# Editing an antibody Fv against ribosomal protein uL29

The target is large ribosomal subunit protein uL29 from Parachlamydiaceae.

Target sequence: MYKAKDLRDQSLEELEATYDESCRKLFELQNEFRSQKKRENPHEIKHARKDIARLLTVITEKRRGNQNQTNRG

Starting binder, with VH and VL each numbered sequentially: VH: EVKLVESGGGLVQPGGSRKLSCAASGFTFSLFWMAWVRQAPGKGPEWVAFISLSGKTKYYADTVTGRFTISRENAKNTLYLEMSSLRSEDTAMYYCARVDLGLPDGVPFLYWGQGTSVTVSS VL: DVVMTQTPLSLPVSLGDQASISCRSSQSLLLSEDINLLHWYLQKPGQSPKLLIYKASNRYSGVPDRFSGSGSGTDFTLKISRVEAEDLGVYFCSQDLLTPYTFGGGTKLEIK

Backbone model:
Amino acid sequence: MYKAKDLRDQSLEELEATYDESCRKLFELQNEFRSQKKRENPHEIKHARKDIARLLTVITEKRRGNQNQTNRG
Amino acid sequence: EVKLVESGGGLVQPGGSRKLSCAASGFTFSLFWMAWVRQAPGKGPEWVAFISLSGKTKYYADTVTGRFTISRENAKNTLYLEMSSLRSEDTAMYYCARVDLGLPDGVPFLYWGQGTSVTVSS
Amino acid sequence: DVVMTQTPLSLPVSLGDQASISCRSSQSLLLSEDINLLHWYLQKPGQSPKLLIYKASNRYSGVPDRFSGSGSGTDFTLKISRVEAEDLGVYFCSQDLLTPYTFGGGTKLEIK
Repeated sequence: MYKAKDLRDQSLEELEATYDESCRKLFELQNEFRSQKKRENPHEIKHARKDIARLLTVITEKRRGNQNQTNRG
Repeated sequence: EVKLVESGGGLVQPGGSRKLSCAASGFTFSLFWMAWVRQAPGKGPEWVAFISLSGKTKYYADTVTGRFTISRENAKNTLYLEMSSLRSEDTAMYYCARVDLGLPDGVPFLYWGQGTSVTVSS
Repeated sequence: DVVMTQTPLSLPVSLGDQASISCRSSQSLLLSEDINLLHWYLQKPGQSPKLLIYKASNRYSGVPDRFSGSGSGTDFTLKISRVEAEDLGVYFCSQDLLTPYTFGGGTKLEIK
């Protein structure tokens, strides 16, 4: 589980890598063919989706700051 | 406005090869997993491949594994699908799609291009 | 793979009619509580699919309130209270609970 405070100390590149890995983990949890567990495991999928949402929130905040850099007249 | 434009389709002989491109604009391409989804005439869509932000992780449908390669160039905002050993059952409209994860109203395949047609004719 | 089965295959209507489209999944799509990872798309003639309803019952931005989704687990319904000409096309349900993500075969809404 990620805390937003700890995420905000990371660079955008580090956050994007963590986001990418978190999405990969979600897809692996969702892989019906490899899963030994029945549908009794939706909590792991739910938690993985929450982590991704947290990461995207912080990435969006940092991107907003970078947007100010690209808007120069 | 999110825009996805596929190109590179056409008529191909069985066993042939084709490379599709998808030009993306209106969003930060490098922040999204991308997908290829195809739709045979008169049928429902079928997911073909996923690619991660970095391009390091790729997933393929069983029906195309070993024959298709998904790739991306983030600097050019472009997604690719290399298809080889084409079969008649690969005949479809091929769509580039953005995979939205982490948004409350985000779903896989939220935005789709207009598609490019691939016809494999023997 | 999760199989998505839609009925009917074709649904002829007159403008102003109510319409009801069914989607059944081979496995439960329930993630937690009342959250089902079942979505509806409309593909108008000559266009790519567009999202209508996400998580079974939530209208996507800009979707008219004559569209409503319901259902849970394995049985889901899309209803259109008064069909308009712009509603004609093919409706697809889809799921993203388990990979590979899958779609139904479609229901064509067309004029009688």

Every structure here is modeled, so each effect on binding is a prediction, not a measurement.

## Candidate 1

Is VL L30->V likely to make the binder stickier toward the target?

Prediction: No, likely about unchanged. In CDR-L1, leucine makes no steady target contact and valine only grazes target P42, so little seems to be at stake. The starting design remains the running best.

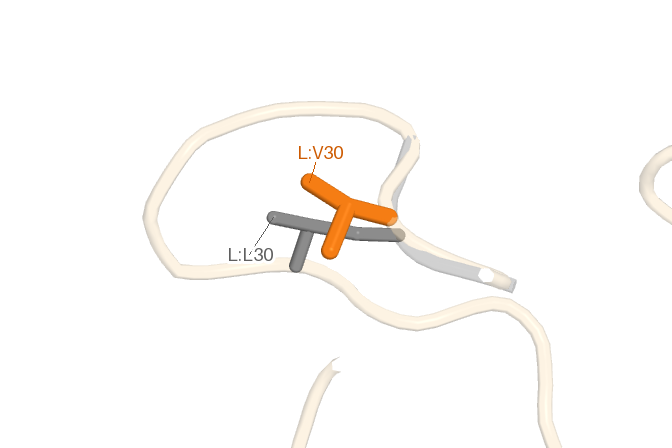
VL L30->V is shown with the old side chain gray and the new one orange; target residues, blue in close-ups, are too distant to appear here. Here and below, any dashes link polar atoms that lie close in one sampled model; the description keeps to bonds found in a majority of the models.

## Candidate 2

Would you expect VL D96->T to loosen this binder's hold?

Prediction: Yes, it loosens. Threonine keeps this CDR-L3 position's backbone hydrogen bond to target Q30 but, being neutral, loses the salt bridge to target R49. VL S32 and VL L37 also lose contact with target K46 and R49, respectively. The charge pair probably anchors this region, and the edit is dropped.

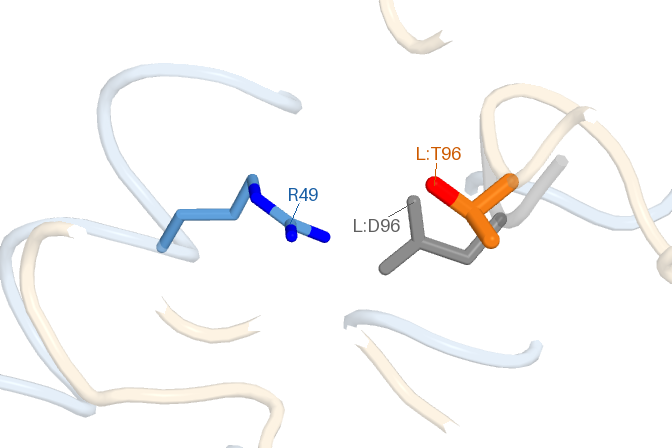
VL D96->T is shown with target R49.

## Candidate 3

True or false: VL Q27->Y, VL S32->Q and VL D96->K would boost affinity.

Prediction: False; affinity falls sharply. In CDR-L1, the tyrosine reaches target K37 and the glutamine adds a hydrogen bond to target K46. The lysine, however, replaces target R49's acidic partner with a positive charge, which plausibly outweighs those gains. None of the edits is kept.

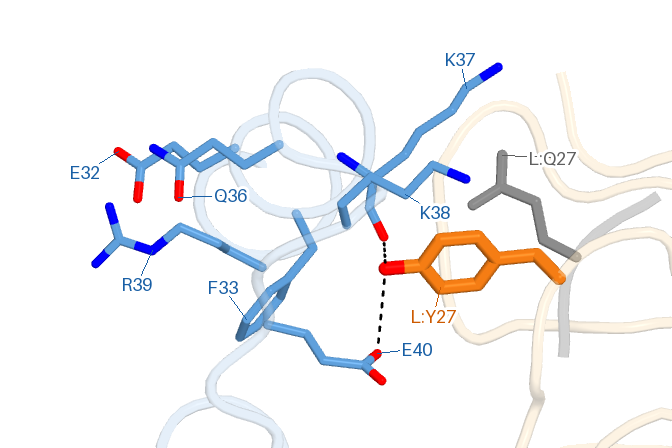
VL Q27->Y is shown with target K37 and its neighbors.

## Candidate 4

Is binding lost with VL L98->Q?

Prediction: No, it's roughly preserved. This CDR-L3 side chain moves from target Q30 to target F33 and R34. VH D62 gains a salt bridge to target R34, while VL T99 loses a hydrogen bond to target N31. The trade appears even, and the running best stands.

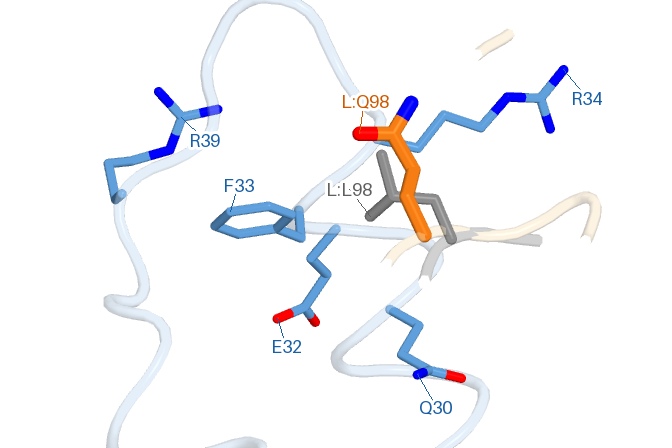
VL L98->Q is shown near target Q30, F33 and R34.

## Candidate 5

Are VH L53->I, VL L98->M and VL T99->H likely to make the binder stickier?

Prediction: No, likely much the same. Isoleucine adds contact with target E16, methionine shifts to target F33 and R34, and histidine hydrogen-bonds to target Q30 and R34 instead of N31. CDR-L1 loses its packing against target K46, perhaps offsetting the gains. The edits are not kept.

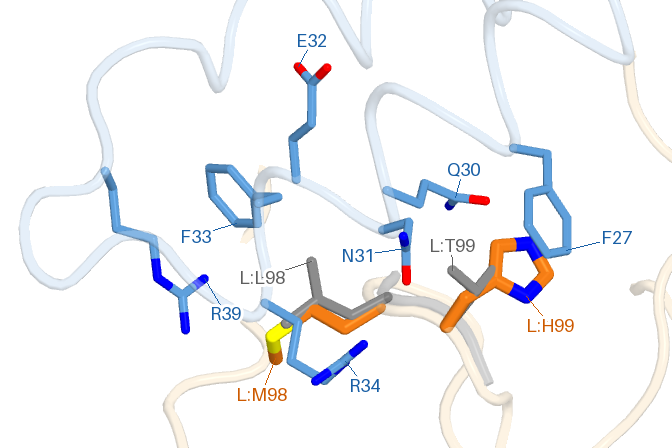
VL T99->H and VL L98->M are shown near target Q30, F33 and R34.

## Candidate 6

Would you expect VL Q27->R, VL D96->P and VL Y101->W to loosen the hold?

Prediction: Yes, it loosens. The arginine finds no steady partner, proline gives up the salt bridge to target R49, and tryptophan keeps tyrosine's hydrogen bond to target Q30 but not its packing against target F27. Either loss could contribute, and the starting design stays.

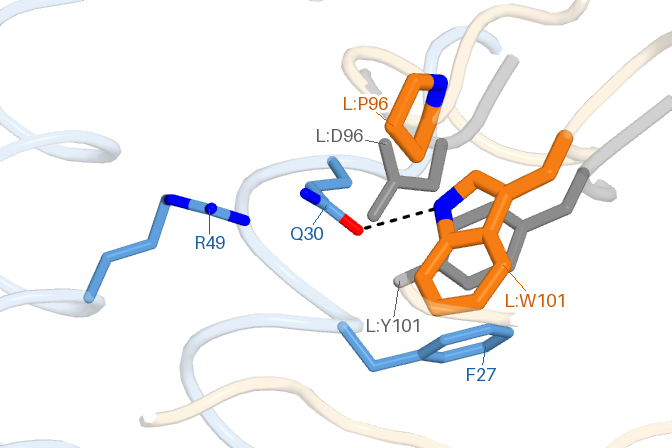
VL Y101->W and VL D96->P are shown with target F27, Q30 and R49.

## Candidate 7

True or false: VL D96->E would boost affinity.

Prediction: True, affinity goes up. Glutamate keeps both the salt bridge to target R49 and the backbone bond to target Q30, while VL D1 and VL T99 gain backbone hydrogen bonds to target E32. Its extra methylene may let the charges pair with less strain on the loop. This becomes the running best.

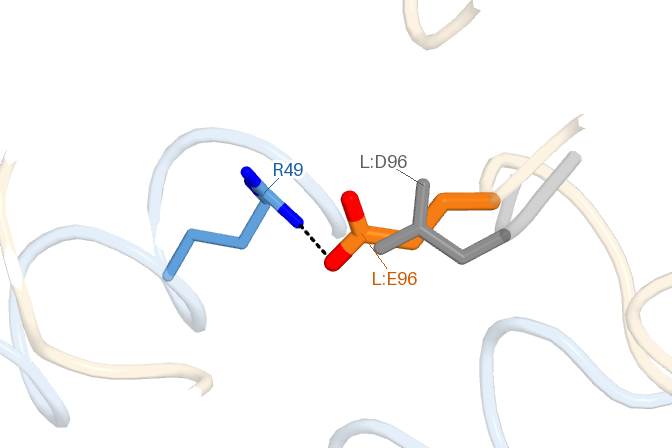
VL D96->E is shown with target R49.

## Candidate 8

Is binding lost with VH L53->T, VL L30->V and VL L98->M?

Prediction: No, it's gained. In CDR-H2, threonine retains leucine's contacts with target Y19 and D20, and its hydroxyl adds a hydrogen bond to that aspartate. Valine brushes target P42, and methionine leaves target Q30 for F33 and R34. The new bond is a plausible cause, though no candidate isolates it. All three edits carry forward.

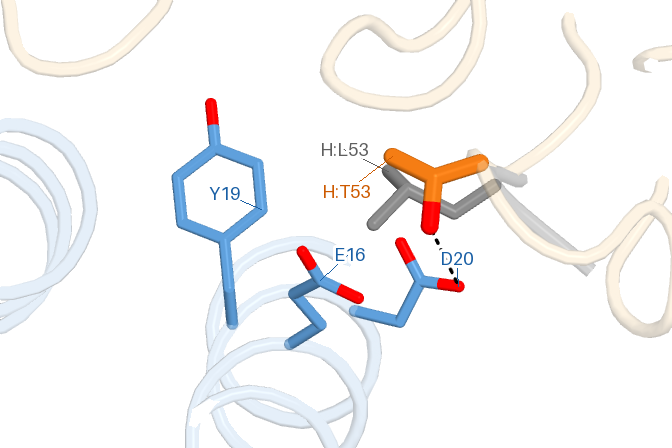
VH L53->T is shown with target E16, Y19 and D20.

## Candidate 9

Are VH L31->T, VH L101->V and VL L97->I likely to make the binder stickier?

Prediction: No, likely less sticky. Threonine trades packing against target E16 and R63 for a hydrogen bond to the latter. In CDR-H3, valine gains target L26 but loses target C23 and the backbone bond to target Y19. Isoleucine lets go of target F33 and I45. These side chains branch nearer the backbone than leucine and may fit less well. All are dropped.

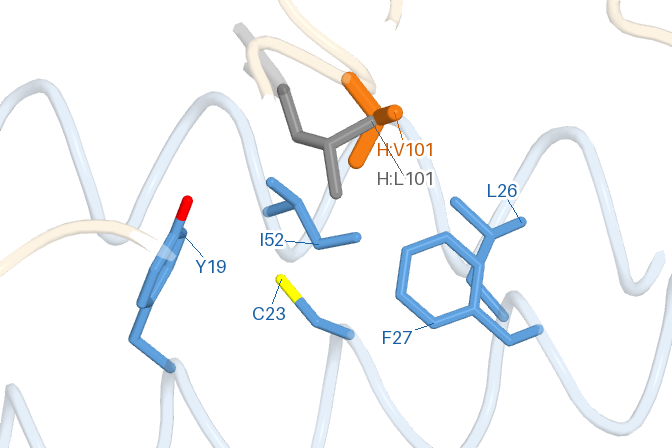
VH L101->V is shown near target Y19, C23, L26 and F27.

## Candidate 10

Would you expect VH Y59->R, VH L103->M and VL L37->V to loosen the hold?

Prediction: Yes, it loosens greatly. Arginine loses tyrosine's contact with target F27 and may be repelled by nearby target R24. Methionine still meets target L56, but the shorter valine scarcely reaches target R49. VH S54 also loses its hydrogen bonds to target D20. The blame cannot be divided, and the running best stands.

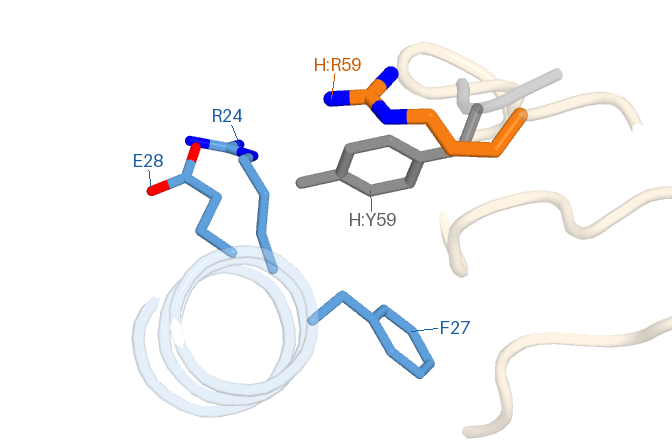
VH Y59->R is shown with target R24, F27 and E28.

## Candidate 11

True or false: VH L31->F, VH Y59->T and VH V107->I would boost affinity.

Prediction: True, affinity goes up. In CDR-H1, phenylalanine gives up target E16 but rests against target R63, and aromatic rings often suit arginine. Threonine loses contact with target F27, VH position 107 has no steady contact either way, and VH S52 now touches target D20. These contacts do not clearly explain the gain. All three edits join the running best.

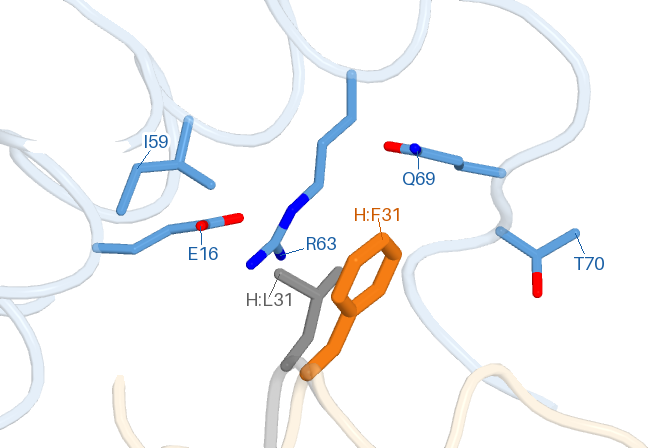
VH L31->F is shown near target E16, I59 and R63.

## Candidate 12

Is binding lost with VH F31->L, VH T57->D and VL E96->D?

Prediction: Yes, binding declines. Leucine adds target E16 and I59 to its contact with R63, VH D57 touches target R24 as threonine does, and VL D96 keeps the salt bridge. The contacts say little about the decline, but candidate 7 suggests that shortening the glutamate contributes. The edits are discarded.

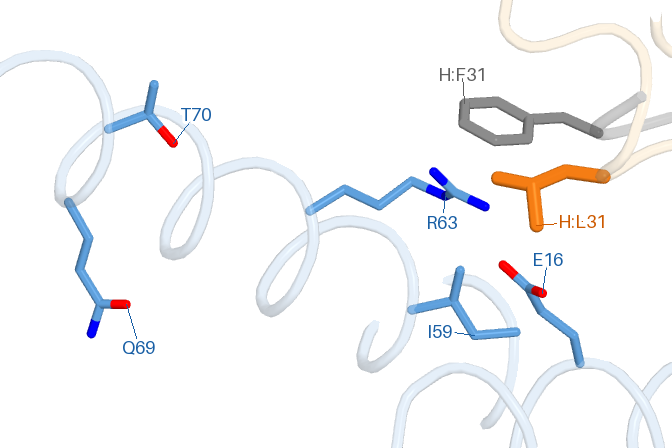
VH F31->L is shown near target E16, I59 and R63.

## Candidate 13

Are VH F27->T, VH D105->S and VL Y101->K likely to make the binder stickier?

Prediction: No, likely far less sticky. This candidate cannot be placed reliably on the target, so its contacts are unknown. Only VL Y101 among the replaced residues has steady target contacts, with F27 and Q30, and lysine may substitute poorly for its ring. The VH edits could also disturb their loops. Nothing carries forward.

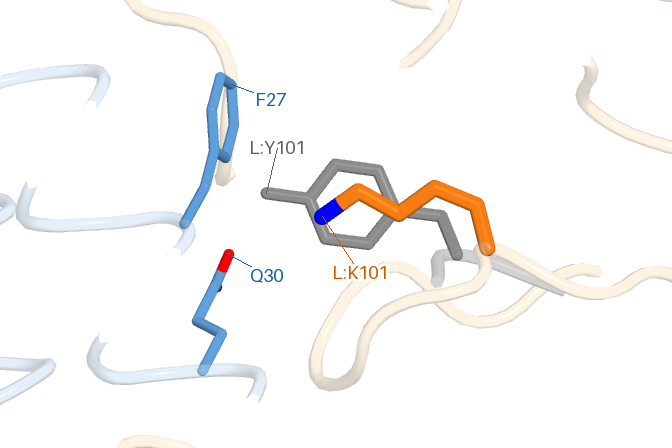
VL Y101->K, laid onto the earlier design's pose, is shown with target F27 and Q30.

## Candidate 14

Would you expect VH W33->Y, VH R98->K and VH L101->F to loosen the hold?

Prediction: Yes, by a wide margin. Tryptophan spans target D20, C23, R24 and F27 and hydrogen-bonds to the aspartate. The smaller tyrosine covers only target C23 and F27 and bonds to the aspartate's backbone instead. Phenylalanine adds target L26, and VH position 98 stays off the interface. CDR-H2 also loses contacts with target D20, so disruption there is a likely cause. The running best stands.

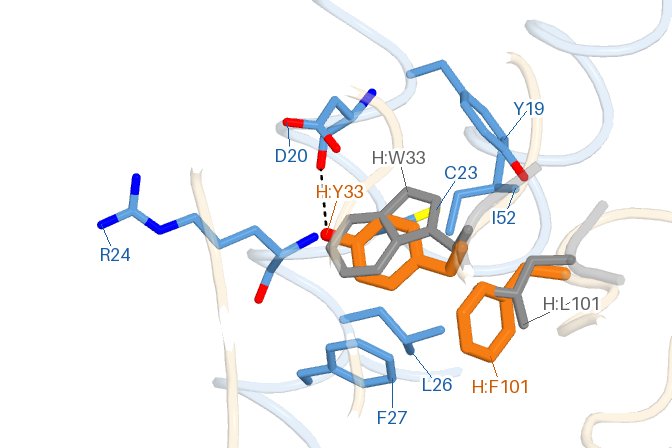
VH W33->Y and VH L101->F are shown near target D20, C23, R24, L26 and F27.

## Candidate 15

True or false: VH T53->H, VH G102->R and VL M98->W would boost affinity.

Prediction: False; affinity drops steeply. Histidine loses the backbone bond to target D20, arginine presses on target A53 and L56 where glycine only skims them, and tryptophan leaves target F33 and R34 for Q30, E32, S35 and I45. The binder shifts, perhaps to accommodate the added bulk, and VH W33 loses its grip on target D20. None of the edits is kept.

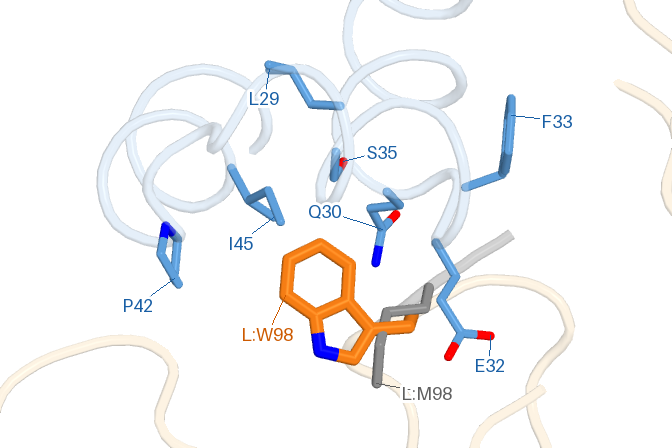
VL M98->W is shown near target Q30, E32, S35 and I45.

## Candidate 16

Is binding lost with VH S52->D?

Prediction: Yes, binding declines. Like serine, aspartate sits against target D20, but it brings a matching negative charge. Repulsion probably unsettles CDR-H2: VH S54 loses its hydrogen bonds to target D20, and VH T53 loses contact with target Y19. The edit is dropped.

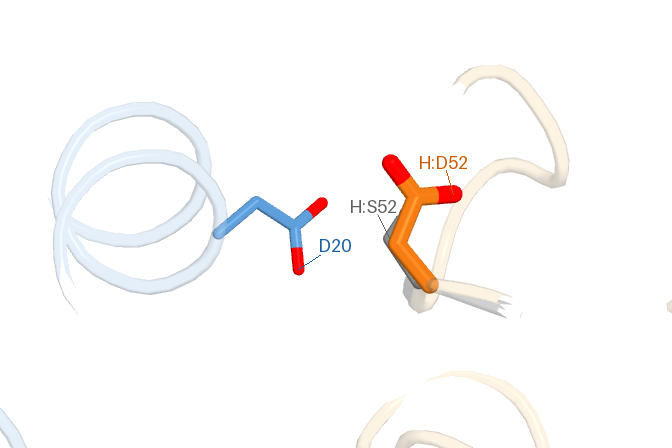
VH S52->D is shown with target D20.

## What does this target want from a binder?

The best design overall is candidate 11, predicted to bind far better than the start, with a confidently modeled interface. It carries VH L31->F, L53->T, Y59->T and V107->I, together with VL L30->V, D96->E and L98->M.

Final sequence: VH: EVKLVESGGGLVQPGGSRKLSCAASGFTFSFFWMAWVRQAPGKGPEWVAFISTSGKTKTYADTVTGRFTISRENAKNTLYLEMSSLRSEDTAMYYCARVDLGLPDGIPFLYWGQGTSVTVSS VL: DVVMTQTPLSLPVSLGDQASISCRSSQSLVLSEDINLLHWYLQKPGQSPKLLIYKASNRYSGVPDRFSGSGSGTDFTLKISRVEAEDLGVYFCSQELMTPYTFGGGTKLEIK

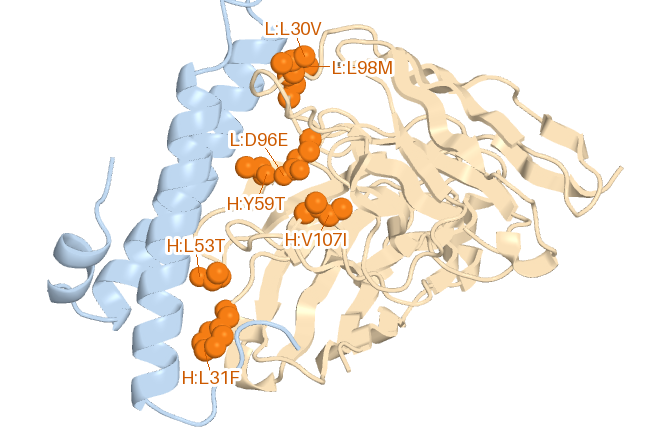
The final complex is shown with the target pale blue, the binder pale orange and the side chains that differ from the start as orange spheres.

The predictions most clearly favor an acid at VL position 96 to pair with target R49, with glutamate ahead of aspartate. Around target D20, they favor neutral hydrogen-bond donors: the broad ring of VH W33 and the small side chains of VH S52, T53 and S54.

Hydrophobic and aromatic packing appears to supply much of the rest, although that evidence comes from combined edits. VH W33, VH F50, VH L101 and VL Y101 surround target F27, VH F31 meets target R63, and VL L97 covers target F33 and I45. VL position 98 is more forgiving, accepting leucine, glutamine or methionine.

The predictions disfavor removing or reversing the charge opposite target R49 and placing an acid beside target D20. More tentatively, they argue against replacing the rings of VH W33 and VL Y101, or adding so much bulk that the binder shifts.